Fitting a two-helix minibinder to a greasy helix on PrmA

The target is PrmA, the ribosomal protein L11 methyltransferase, from Actinomycetes, possibly a single domain of it. The site poses a mixed chemical problem. Its center is a helix rich in alanine, leucine and aromatic side chains, which calls for greasy partners, but a polar, acidic loop lies at one edge and an arginine at another. A binder must cover the greasy part without leaving the polar groups unpaired. The one examined here is a 65-residue minibinder that meets the site with two helices. Its structures and its binding effects were all computed, never measured, and could be wrong.

Target sequence: MTTVPHPGATWTAWYLFGLGLTAGPDVHRPSEFSALLASTLSDVWGRSVVDAGSGAGLITIAALSAGARHVIALDRDPDALRDTATNVERLLGPPARDRLSLWQADFTQLDVLDADVLAVNPPQRPAELLADVEPEFLHLHEGGGRDGLDGLRLILTHARCHEVRTTLADVLPLTALQRTPRRLTTTTLPMHPAWRPLIGGDESKVSIWAFDRR

Starting binder sequence: SEEERKEAMEELEELIEELLELMEQLEEAEKEGDEEKVEKVAEKLEEVEHKFVRVWQILARLENE

In the starting model, the binder's helix 1 laid L12, I16, L19 and L20 along the target helix running from A9 to G20. Helix 2 carried more of the load. F52 and W56 met the target's W14, E49 paired with R90, and E63 and N64 hydrogen-bonded at S42, beside D43. This was the first baseline. Mutations were then tried in turn, each mutant being judged against the baseline of the moment.

The first mutant carried I16V, L20E, L45M and A60F. Provided all four are present, the binder's hold on the target is predicted to loosen greatly. In the baseline, I16 lay on G8, T12 and A13 of the target, while V16 kept only A13. L20 had rested on the target's L16, and E20 stayed there, probably a poor match because it set a charge against a greasy side chain. F60 added a contact with W45, but the whole pose shifted, so no single mutation can be blamed. The baseline stood.

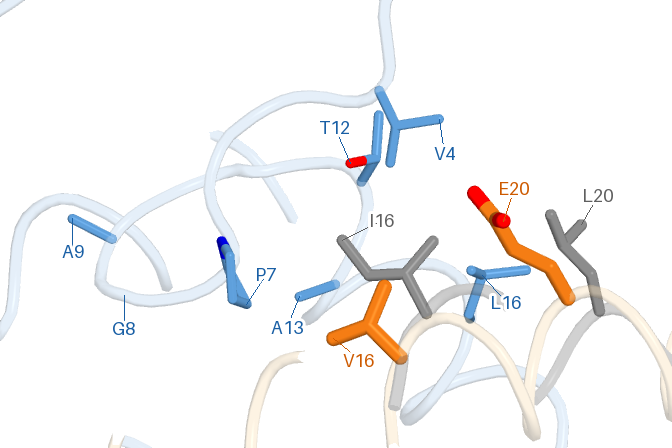
Close-up of I16V and L20E, with the old side chains in gray, the new ones in orange and the target's V4, P7, G8, A9, T12, A13 and L16 in blue. The close-ups each come from a single predicted structure, whose polar contacts are dashed; the text follows the consensus of the predictions, so the two can differ.

The next mutant was E46D, on helix 2 opposite the target's R90. Relative to the baseline, its predicted binding is about the same. E46 had lain against R90, and D46 formed a salt bridge with it. H50 moved its hydrogen bond from the backbone of L91 to that of R90. Both side chains are acids, which may be why the arginine was served equally well. The mutation was not carried forward.

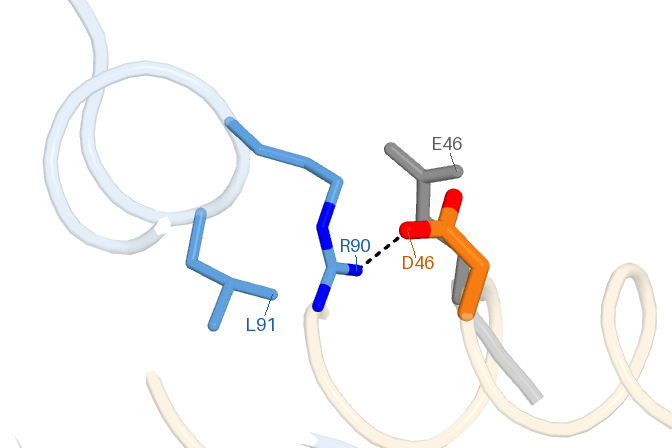
Close-up of E46D beside the target's R90 and L91.

E13M, I16M, L20F and H50Y were then made together. The short version for this set: much worse binding is predicted. The model could not settle on a position for any of the four new side chains, so there are no new contacts to compare. What was put at risk is clearer: I16's hold on G8, T12 and A13, L20's on the target's L16, and H50's hydrogen bond to the backbone of L91. The baseline was kept.

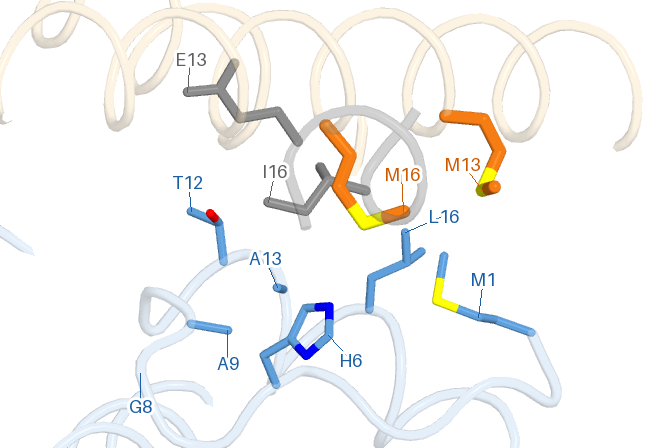
Close-up of I16M and E13M near the target's M1, H6, G8, A9, T12, A13 and L16.

E49I changed a single residue in the middle of helix 2. Per the model, it probably lowers affinity for the target. E49 had touched F17 and L91 and formed a salt bridge with R90. I49 kept the two greasy contacts but could not pair with the arginine. E46 took over that salt bridge, yet H50 lost its hydrogen bond to the backbone of L91 and L12 came away from A13. Isoleucine's branched shape may have fitted poorly here. The baseline kept its glutamate.

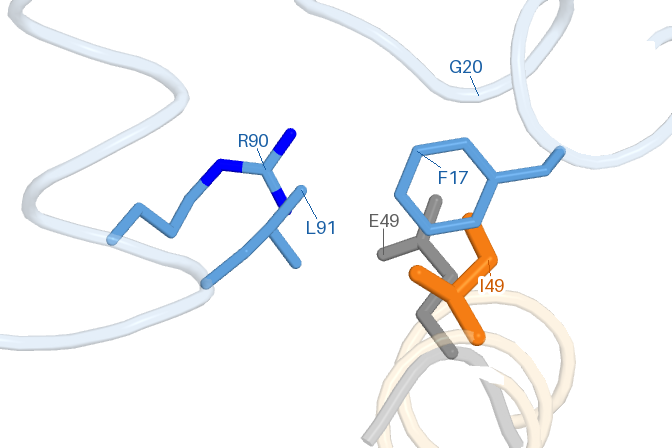
Close-up of E49I with the target's F17, G20, R90 and L91.

E63S lay near the end of helix 2, against the target's polar loop. Relative to the baseline, it is predicted to make the interaction with the target much weaker. E63 had hydrogen-bonded to S42, although its negative charge sat close to D43. Removing that charge might have seemed harmless, but the model found no trustworthy placement for S63. The likeliest loss is the carboxylate that had engaged S42. E63 stayed in the baseline.

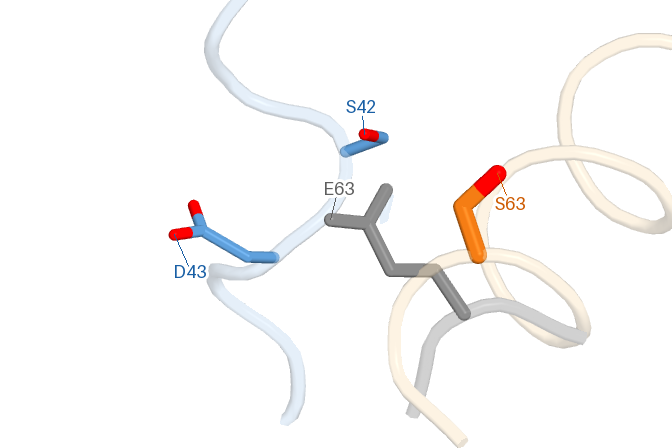
Close-up of E63S, laid onto the earlier design's pose, with the target's S42 and D43.

Another mutant combined M23E, E46D, E49G and F52L. Provided these four are present, the binder's hold on the target is expected to loosen. D46 again paired with R90, and E23 still touched the target's L19. However, G49 made only slight contact with F17 and L91, and L52 gave up W14, which F52 had covered. Smaller side chains at 49 and 52 probably left the target's aromatic residues less well covered, though the four effects cannot be separated. None was carried forward.

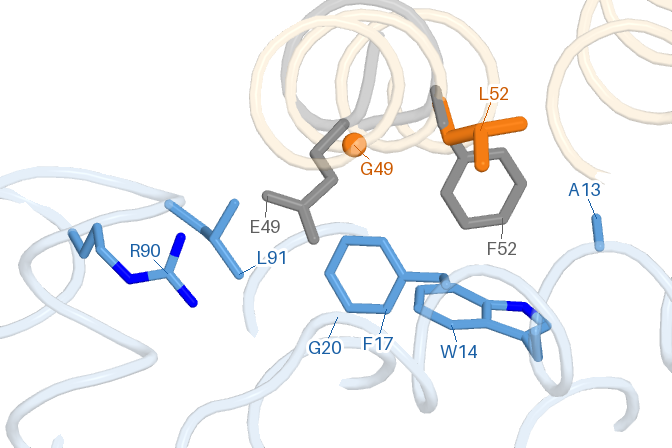
Close-up of F52L and E49G with the target's A13, W14, F17, G20, R90 and L91.

E49L returned to position 49 alone. Relative to the baseline, it is predicted to bind better. L49 kept E49's contacts with F17 and L91 and added G20, while E46 took up the salt bridge with R90 and H50 hydrogen-bonded to the arginine's backbone. I49 had also been greasy and had also left E46 paired with R90, so greasiness alone is not the explanation; leucine's different shape may be. E49L joined the baseline.

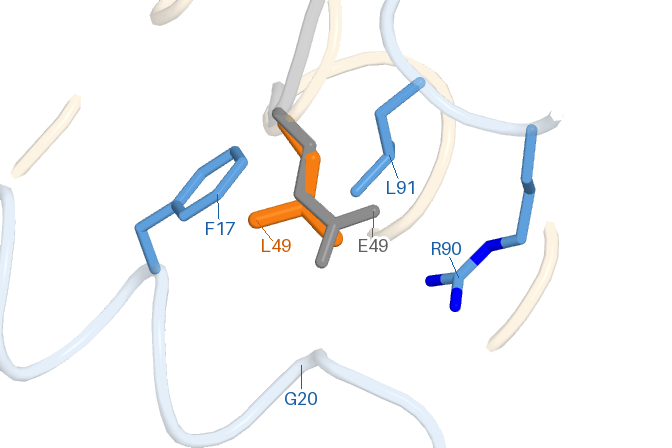
Close-up of E49L with the target's F17, G20, R90 and L91.

E13D, M23L, E46W and F52L were added to that baseline. The short version for this set: much worse binding is expected. W46 lay on R90 and L91 but, having no negative charge, gave up the salt bridge with the arginine, which is a plausible part of the cost. L52 kept F17 but lost A13 and W14, and L23 made weaker contact than M23 had. The pose also shifted, pulling L12 off A9 and A13, so the blame remains shared. The baseline was unchanged.

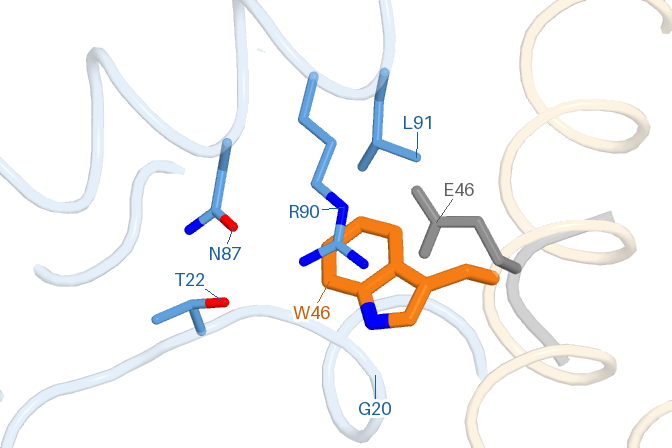
Close-up of E46W with the target's G20, T22, N87, R90 and L91.

The next set was E13Q, L19R, H50G and N64F. Per the model, it probably lowers affinity for the target by a wide margin. There were gains: Q13 reached P7 and the backbone of G8, and R19 hydrogen-bonded to the backbone of the target's L16. Against them, G50 touched nothing, and F64 kept W45 but lost D43 and the hydrogen bond to the backbone of S42. Glycine and phenylalanine have no side-chain group to replace those hydrogen bonds, a likely part of the problem. The baseline stood.

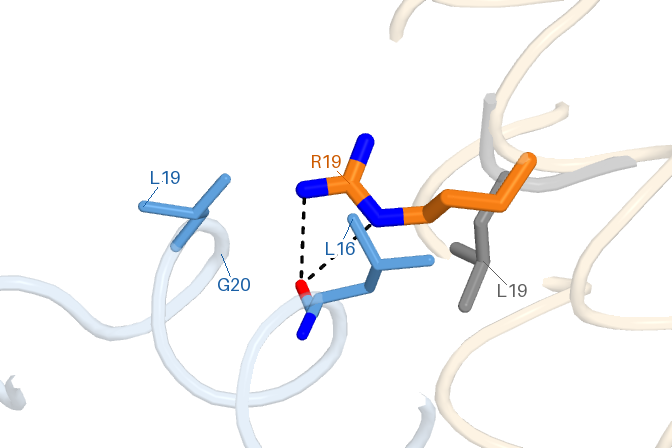
Close-up of L19R with the target's L16, L19 and G20.

E18K, K37R, V53L and W56F followed. Relative to the baseline, this mutant is predicted to bind worse. Positions 18 and 37 touched nothing before or after. L53 reached more of the target than V53 had, adding W14, I61 and L91 to F17 and L92. F56 kept W14 and S42 but lost T10 and the hydrogen bond that W56 had made to the backbone of A62. The contacts do not settle which change mattered most. None was kept.

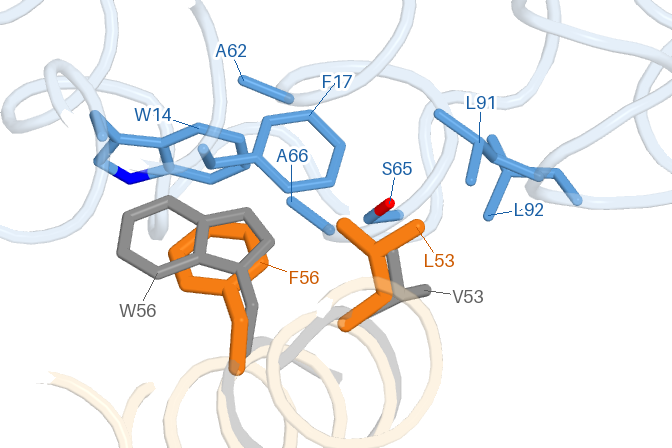
Close-up of W56F and V53L with the target's W14, F17, A62, S65, A66, L91 and L92.

V53L and W56F appeared again, now with L19Y and E63D. Provided all four are present, the binder's hold on the target is predicted to tighten. Y19 stayed on the target's L16 and added a hydrogen bond to its backbone. L53 covered F17, L91 and L92. F56 settled on A13, W14 and F17, and D63 kept the hydrogen bond to S42. Tyrosine's mix of greasy ring and polar hydroxyl may have helped, but the gain belongs to the set. All four entered the baseline.

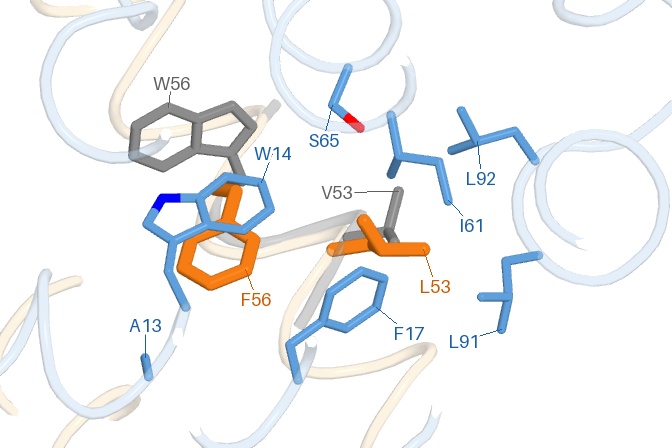
Close-up of W56F and V53L with the target's A13, W14, F17, I61, S65, L91 and L92.

M9Q, I16L, E24L and Q57K were tried on this new baseline. Relative to it, the interaction with the target is predicted to be weaker. The binder's new leucine at 16 kept T12, A13 and the target's own L16 but dropped A9. Q9 lost M9's slight contact with A9 and T10, and L12 also came off A9. K57 stayed on S65. Weaker greasy cover around A9 is a reasonable suspect, though not an isolated one. The baseline stood.

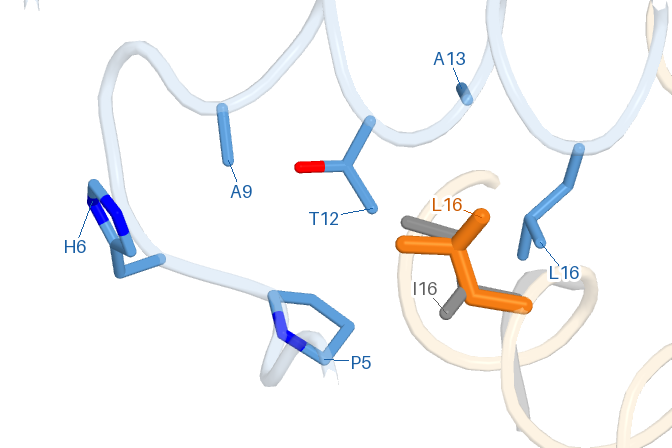
Close-up of I16L with the target's P5, H6, A9, T12, A13 and L16.

L49M swapped one flexible greasy side chain for another at position 49. The short version for L49M: little or no change in binding is predicted. M49 touched the same three target residues as L49: F17, G20 and L91. The similar size and greasiness of the two side chains probably account for the tie. Leucine stayed in the baseline.

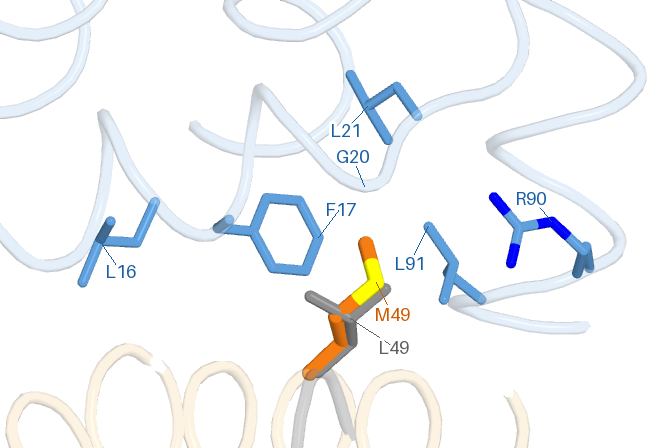
Close-up of L49M with the target's L16, F17, G20, L21, R90 and L91.

L49N put a polar side chain at the same position. Per the model, it probably leaves affinity for the target about where it was. N49 held on to F17 but lost G20 and L91, so a drop might have been expected. The contacts do not explain why none was predicted. Leucine was again retained.

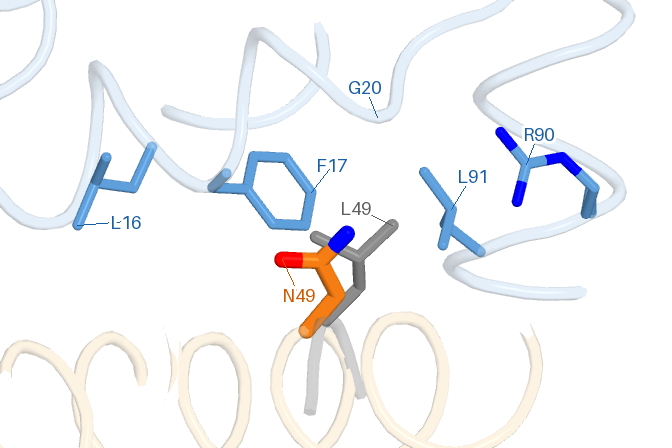
Close-up of L49N with the target's L16, F17, G20, R90 and L91.

Y19E changed position 19 on its own. Relative to the baseline, it is predicted to bind worse. E19 still lay against the target's L16 but lost the hydrogen bond Y19 had made to that residue's backbone. L12 also left A9, and F52 left the target's L16. A charged side chain probably suits this greasy leucine less well than an aromatic ring does. Tyrosine stayed.

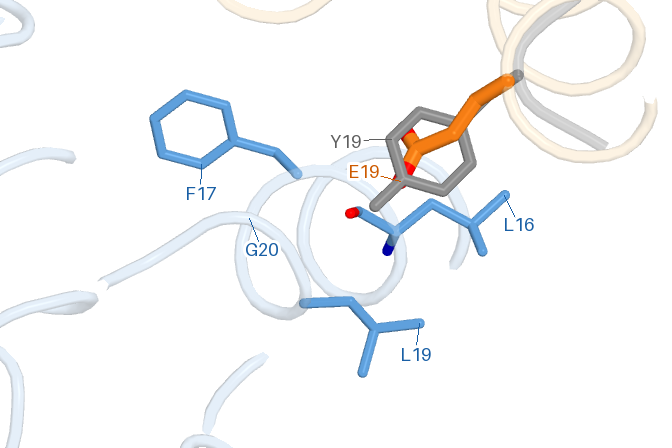
Close-up of Y19E with the target's L16, F17, L19 and G20.

The best design overall was therefore the starting binder with E49L, L19Y, V53L, W56F and E63D. It is predicted to bind far better than the start, and its modelled interface is a confident one.

Final binder sequence: SEEERKEAMEELEELIEEYLELMEQLEEAEKEGDEEKVEKVAEKLEEVLHKFLRVFQILARLDNE

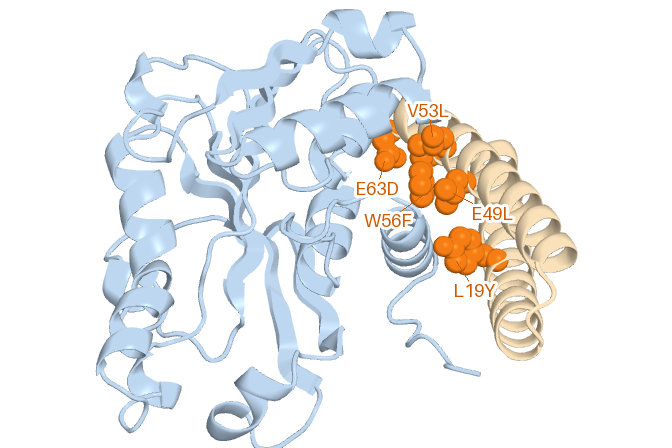
The whole final complex, with the target in pale blue, the binder in pale orange and the side chains that differ from the start as orange spheres.

The predictions favor a binder that keeps the target's A9-to-G20 helix under greasy cover. On helix 1 that means L12, I16 and L20, since every set that altered I16 or L20 fared worse, though always alongside other mutations. Position 19 favors tyrosine over glutamate, a comparison made in isolation. On helix 2, F52, L53 and F56 cover A13, W14, F17 and the L91–L92 stretch. Both sets with F52L did worse, while V53L and W56F appeared in one losing set and one winning set, so their own worth is unsettled. Position 49 favors leucine over glutamate, with methionine and asparagine about equal to leucine, and isoleucine is best avoided. At the edges, an acid at 46 suits R90, and an acid at 63 suits S42, where serine looked very poor. N64 and H50 are worth keeping for their hydrogen bonds, with the caution that they were only ever changed in company.